# Mutational analysis of a minibinder against a bacterial methyltransferase

The target was bacterial methylated-DNA--protein-cysteine methyltransferase.

Target sequence: MTAPSAKQTSKSREVVWQWFTKTAPLIRWDVIASPLGALYIALTDEGLCNLDFAVAEEHFLQHIDPMARTERDSKDTKKIAGQLEDYFAGKRTAFDLPLDLSRVTTFQYHVLRTTQTIPAGTMWTYGQVAKAIGKPKASRAVGQALGRNPVPIVVPCHRVVASNGQLGGYSGGGGVESKKLLLRLENAL

Starting minibinder sequence: MRIEIDVSAFEPDSARDIERILDQMRRDLAPLISSEEEEAQIEEASLEVLEARMGIPIPRRYVRRRR

Predicted complex (target, then binder):
């Protein structure tokens, strides 16, 4: 159980860094202003992969794909930024954006895709989502999957609430107050 | 000697990222490994890179190989 020698560790680290340099995908990102504060967005070639707010820039970057190299880019992110600006201006309630959900589990994927179908101004319960995905006993697991939503707002996890009429939790930035703001914007509260 | 990672201490998304990336590194770098010592060195270097990228410690356990 001995650590590798300093010479061999240096060679091995070089091999791993070369692999990383050749293999790392490029993720493009930007930040826009919003009523929730700075809103960070990240994009792969497949689509929007991360959205976060009420976080430091460094925290956002550390929580996107750790294998990726990142580049701030307002050109490739322009469509995403524009639709979000229109949403906060009250000009749209649905998004026409490709998503990259490749890093979520199959269960989470179904939860998020079902949640995308909930119209603005409408609230579902966690149980209704569970039933819609064919797993009516899985409402707690649905809540956990929604709490780890990589693209809140665009996938509208804020529209899913507890069955007792309470909002439930919101693990996105800003907590329950952000959930209230989004629901008020959508005339659901 | 092989390295095992206890991913149960991590948030599920972090655990999946660690496992996914390590599996890819193992597959891609396997042709460059010619000894058990080189394998351990590459595994440790991979964990160091992941710790730097993720900003979290990744606890290791060094486990004796089966014969």
């Amino acid at each position: 159980m001995t650590a590798p020698s300093a010479k061999q560790t240096s060679k091995s680290r070089e091999v791993v860094w070369q692999w990383f340099t050749k293999t790392a995908p490029l993720i493009r990102w930007d930040v826009i202003a919003s009523p929730l504060g700075a809103l960070y967005i990240a994009l792969t070639d497949e689509g929007l992969c991360n959205l976060d707010f009420a976080v430091a820039e460094e925290h956002f970057l550390q929580h996107i794909d750790p294998m990726a190299r990142t580049e701030r880019d307002s050109k490739d992110t322009k469509k995403i930024a524009g639709q979000l600006e229109d949403y906060f201006a009250g000009k749209r309630t649905a998004f026409d954006l490709p998503l990259d959900l490749s890093r979520v589990t199959t269960f989470q994927y179904h939860v998020l895709r079902t949640t995308q179908t909930i119209p603005a101004g409408t609230m579902w319960t966690y149980g209704q989502v569970a039933k819609a995905i064919g797993k009516p006993k899985a409402s707690r697991a649905v809540g956990q999957a929604l709490g780890r939503n990589p693209v809140p707002i665009v996938v509208p996890c804020h529209r899913v609430v507890a069955s007792n009429g309470q909002l439930g939790g919101y693990s996105g930035g800003g907590g329950v107050e952000s959930k209230k703001l989004l629901l008020r914007l959508e005339n659901a509260l | 000697m092989r390295i095992e990672i206890d991913v149960s201490a991590f948030e599920p998304d972090s655990a999946r990222d660690i496992e996914r990336i390590l599996d890819q590194m193992r597959r891609d770098l396997a042709p460059l490994i010619s000894s058990e010592e080189e394998e351990a060195q590459i595994e440790e270097a991979s964990l160091e890179v992941l710790e730097a990228r993720m900003g979290i410690p990744i606890p290791r356990r060094y486990v004796r190989r089966r014969r």

All structures and binding outcomes described here were computed, and none was measured.

## 1. S46L+V49I

Edited by S46L+V49I, the binder was predicted to bind more strongly, and this variant became the reference, the design on which further mutations were made. In the binder's second helix, Ser46 had only grazed target Val16, whereas Leu46 lay against Val16 and Phe20. Ile49 kept valine's contacts with target Val16 and Trp17 and added Phe20. Larger aliphatic side chains probably covered this hydrophobic surface better, although neither mutation was tested alone.

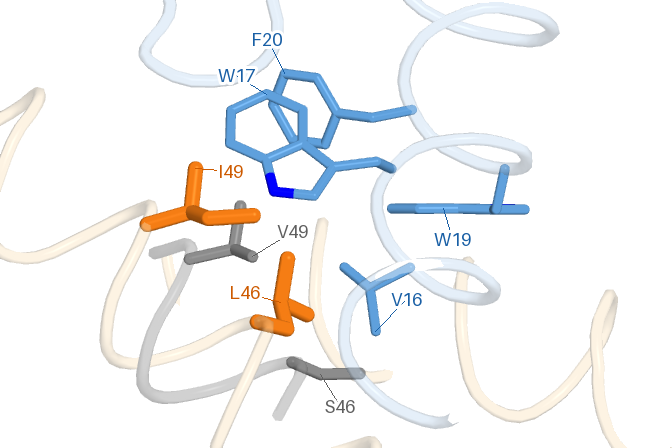
S46L+V49I beside target Val16, Trp17, Trp19 and Phe20, with old side chains gray, new ones orange and target residues blue. Throughout, dashed lines are the polar contacts of just the one model drawn; some don't hold up in repeat predictions, and the text doesn't count them.

## 2. E44G+M54W

E44G+M54W made predicted binding far worse. Binder position 44 had no persistent contact either way, and Trp54 met target Pro66 as methionine had, but contacts elsewhere were lost, including binder Leu46 with target Phe20. Glycine may have loosened the helix, or the bulky indole may have fitted poorly.

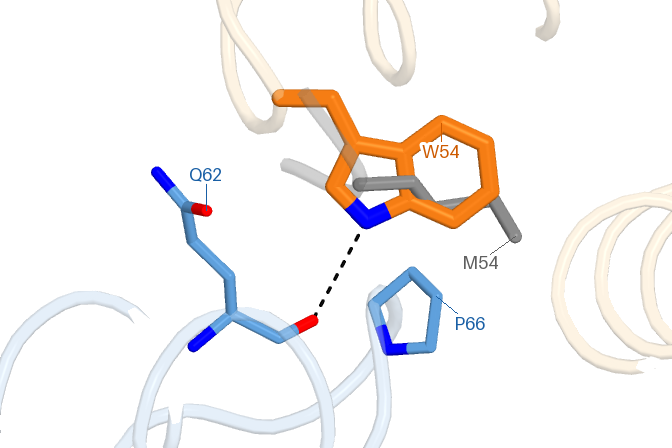
M54W beside target Gln62 and Pro66.

## 3. D28V+I42T

Given D28V+I42T, the binder was expected to bind much more weakly. Its first-helix Asp28 had hydrogen-bonded to target Trp19, and its Ile42 had rested on target Val16. The variant could not be placed reliably, so any harm from removing the hydrogen-bond acceptor or adding a polar threonine remained an inference.

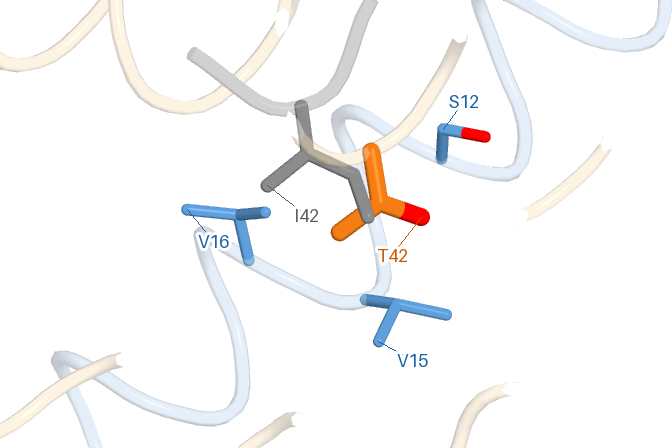
I42T beside target Ser12, Val15 and Val16.

## 4. R20I

With R20I, modelled binding was far weaker. Binder Arg20 had formed a salt bridge with target Asp65, whereas isoleucine found no lasting partner, and the binder shifted. The bridge apparently outweighed any repulsion from nearby target Arg103.

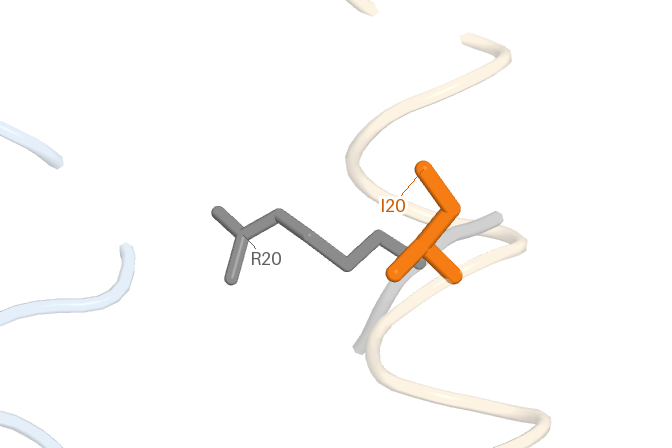
R20I, with the old binder superimposed on the new pose and no target residue close enough to draw.

## 5. R53M

R53M sharply lowered predicted affinity. Binder Arg53 had touched target Phe20 and hydrogen-bonded to the backbone of Pro66, Met67 and Ala68. Methionine kept Phe20 and reached target Arg69 but could not donate those bonds, which probably anchored the binder to this loop.

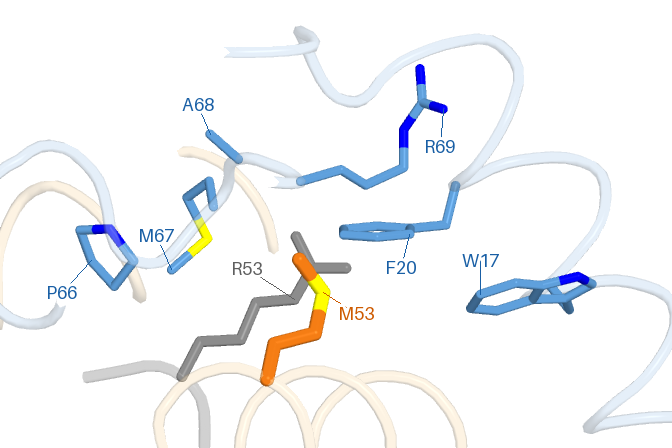
R53M among target Trp17, Phe20, Pro66, Met67, Ala68 and Arg69.

## 6. A40L+E44S

Given A40L+E44S, the binder was expected to bind about as well as the reference, which was retained. Neither second-helix position engaged the target consistently before or after, plausibly explaining the tolerance.

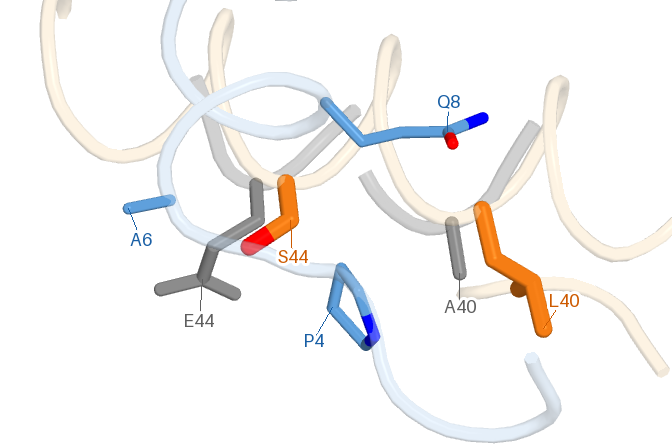
A40L+E44S with target Pro4, Ala6 and Gln8.

## 7. D28I

Edited by D28I, the binder was predicted to bind far less strongly. No dependable binding geometry emerged. This step isolated binder Asp28, and together with the earlier valine variant it suggested that a branched hydrocarbon could not replace a carboxylate accepting a hydrogen bond from target Trp19.

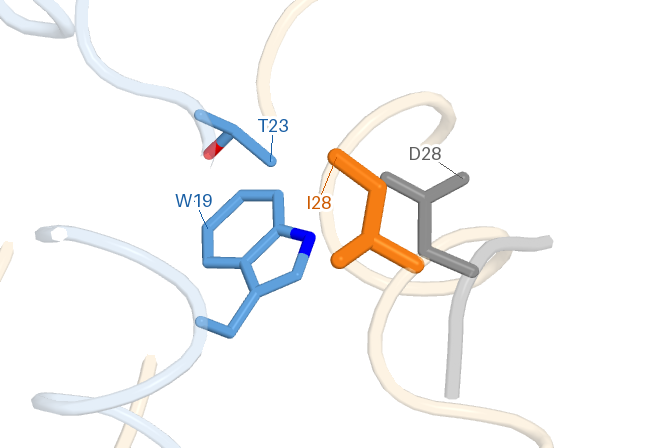
D28I, superimposed on the reference pose, beside target Trp19 and Thr23.

## 8. I5V+E11D

I5V+E11D left computed binding essentially unchanged and was not carried forward. Both mutations were conservative, and neither binder site, one in a strand and one in a loop, held a stable target contact in either form.

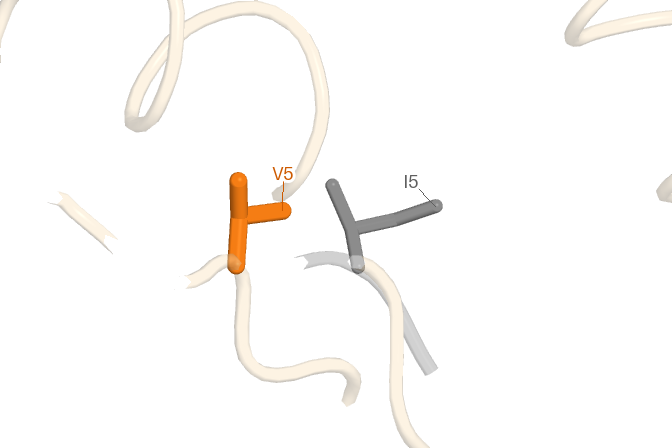
I5V, with the old binder superimposed on the new pose and no target residue within drawing range.

## 9. I42F

Given I42F, the binder was expected to bind better, and it became the new reference. Binder Ile42 had reached only target Val16, whereas Phe42 spanned Ser12, Val15 and Val16. Binder Leu46 also gained target Trp19. The broader coverage of the target helix seemingly outweighed the loss of binder Arg53's hydrogen bond to target Met67.

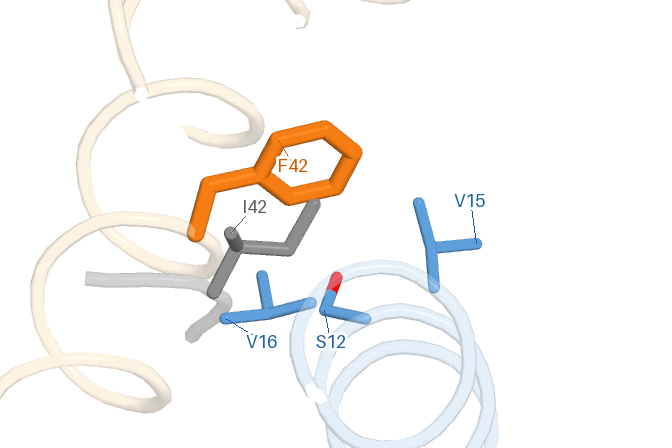
I42F beside target Ser12, Val15 and Val16.

## 10. A9G

With A9G, the binder was predicted to bind about as strongly, and the reference stood. This binder loop position made no sustained target contact as alanine or glycine, so its methyl group appeared dispensable.

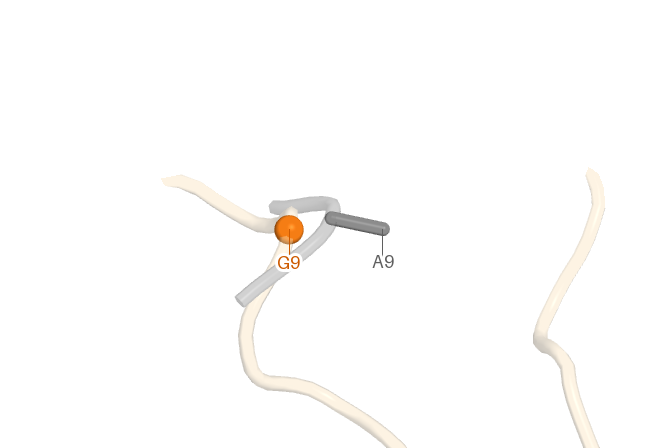
A9G, with no target residue near enough to show.

## 11. E43D

E43D made modelled binding far worse. Neither acid at binder position 43 engaged the target steadily, so direct contacts did not explain the result. Binder Leu46, however, lost target Trp19 and Phe20, perhaps because aspartate, a poorer helix former, disturbed the second helix.

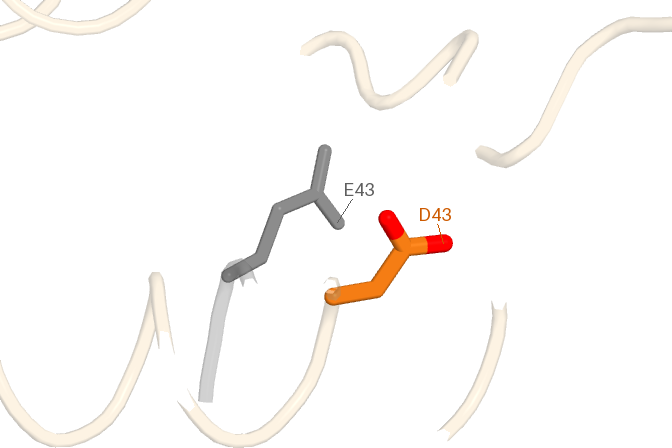
E43D, with no target residue within drawing range.

## 12. R20N+L29D

Given R20N+L29D, the binder was expected to bind much worse. Its placement became uncertain. Asparagine lacked the charge that had paired binder Arg20 with target Asp65, while aspartate put a charge where binder Leu29 had met target Val16 and Trp19. Either change could have been responsible.

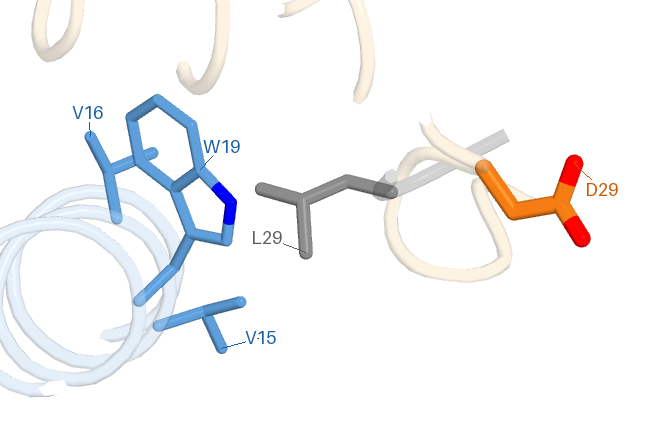
L29D, superimposed on the reference pose, beside target Val15, Val16 and Trp19.

## 13. I21F+F42L

Edited by I21F+F42L, the binder was predicted to bind far less strongly. Its Ile21 had contacted target Pro66 and Met67, whereas Phe21 met Trp19, Phe20, Ala24 and Met67. Binder Leu42 retained phenylalanine's partners. The binder shifted, however, and its Asp13 lost a salt bridge to target Arg148. The new ring may have displaced the first helix, though the two mutations were not separated.

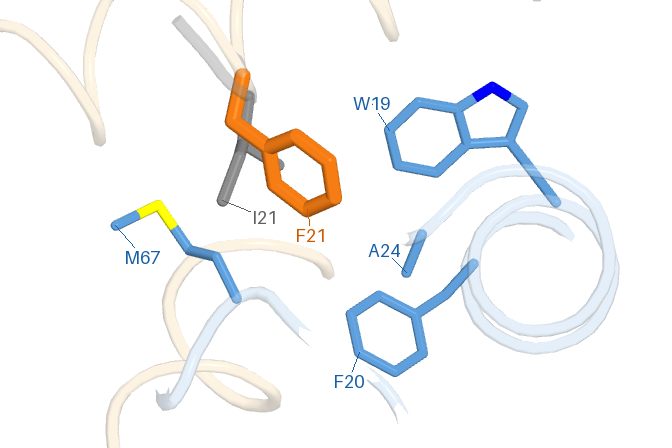
I21F with target Trp19, Phe20, Ala24 and Met67, the old binder superimposed on the new pose.

## 14. M54Y

M54Y greatly weakened computed binding. Tyrosine still touched target Pro66, but binder Arg16, Asp17 and Arg20 lost their respective contacts with target Thr105, Pro66 and Asp65. Consistent with the earlier tryptophan variant, a rigid ring seemed to suit this site less than flexible methionine.

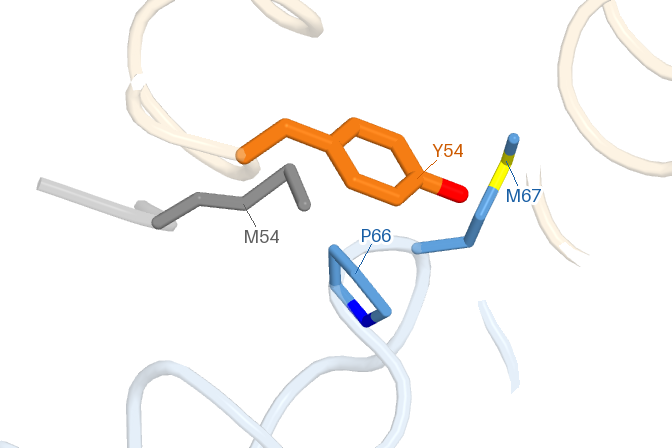
M54Y beside target Pro66 and Met67.

## 15. A45Y

Given A45Y, the binder was expected to bind far worse. Its Ala45 had sat against target Arg13 and Val16, and the variant yielded no trustworthy complex. A space suited to a methyl group probably could not accommodate tyrosine.

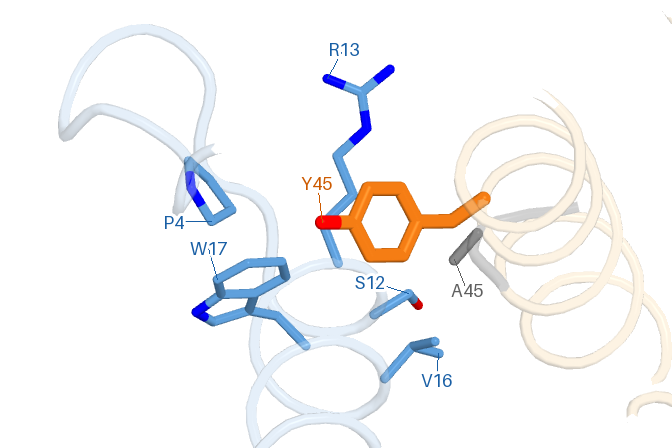
A45Y with target Pro4, Ser12, Arg13, Val16 and Trp17.

## 16. R16A+R53L

With R16A+R53L, predicted binding was much weaker. Binder Ala16 lost arginine's contact with target Thr105 and its hydrogen bond to the Val104 backbone. Binder Leu53 touched target Met1 and Phe20 but gave up the backbone bonds to Pro66 and Ala68. This echoed R53M, although either mutation could have contributed.

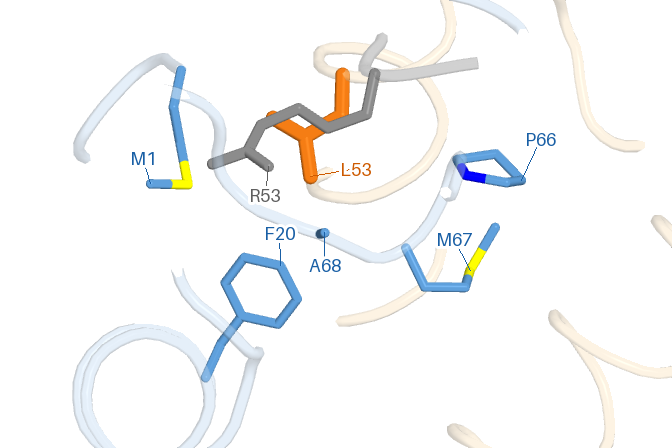
R53L among target Met1, Phe20, Pro66, Met67 and Ala68.

## 17. V7L+E11D

V7L+E11D improved predicted binding, and both mutations entered the reference. Binder loop position 7 remained without a regular target partner, while Asp11, unlike glutamate, just brushed target His63. These contacts hardly explained the gain. E11D had been neutral alongside I5V, hinting at an indirect role for Leu7, but V7L was never tested alone.

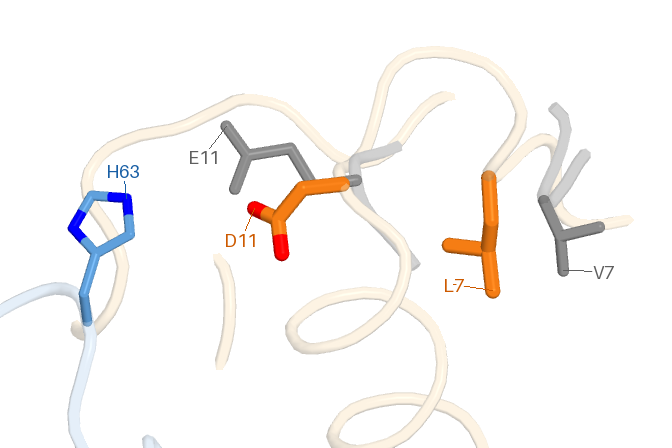
V7L+E11D with target His63.

## 18. L46A+I49F

Given L46A+I49F, the binder was expected to bind worse. Its Ala46 lost leucine's contacts with target Trp19 and Phe20. Its Phe49 kept target Trp17 and Phe20 and added Val16, Trp19 and Met67, while binder Gln41 lost a hydrogen bond to target Ser12. One wide-reaching ring apparently did not replace two well-fitted aliphatic side chains.

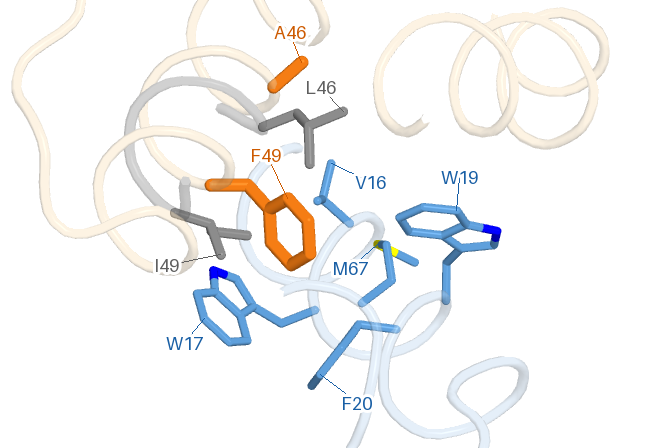
L46A+I49F with target Val16, Trp17, Trp19, Phe20 and Met67, the old binder superimposed on the new pose.

## The final design and the target's preferences

The best design came from step 17 and carried V7L+E11D+I42F+S46L+V49I. It was predicted to bind far better than the starting binder, through a confidently modelled interface.

Final sequence: MRIEIDLSAFDPDSARDIERILDQMRRDLAPLISSEEEEAQFEEALLEILEARMGIPIPRRYVRRRR

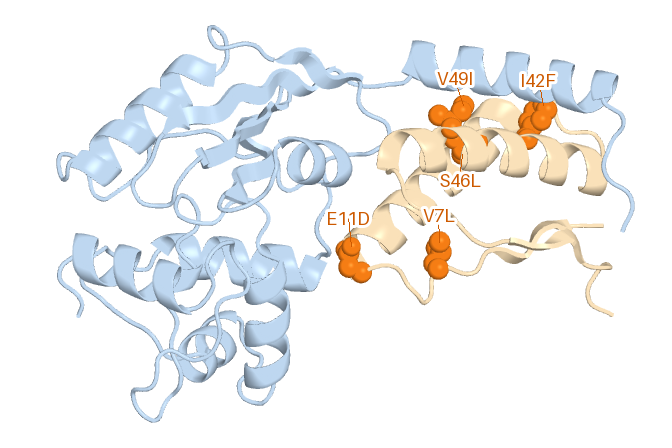
The final complex, with the target pale blue, the binder pale orange and side chains differing from the start as orange spheres.

The predictions favored close hydrophobic coverage of the target helix bearing Val15, Val16, Trp17, Trp19 and Phe20. The binder supplied this with aromatic Phe42, aliphatic Leu29, Leu46 and Ile49, flexible Met25 and small Ala45. Its Ile21 and Met54 offered non-aromatic packing against the target loop around Pro66.

Around this core, the predictions favored specific polar partners: binder Asp28 accepting a hydrogen bond from target Trp19, binder Arg20 pairing with target Asp65, and binder Arg53 donating to the target backbone at Ala68. Binder Asp13, Asp17 and Glu48 also paired with target Arg148, Arg103 and Arg13, respectively, but were never varied.

Predicted binding suffered in binders with hydrophobic replacements at positions 20, 28 or 53, aromatic rings at 45 or 54, or aspartate at 43. A ring at 21, a charge at 29 and shifting bulk from 46 to 49 also appeared unfavorable, though only paired mutations tested them.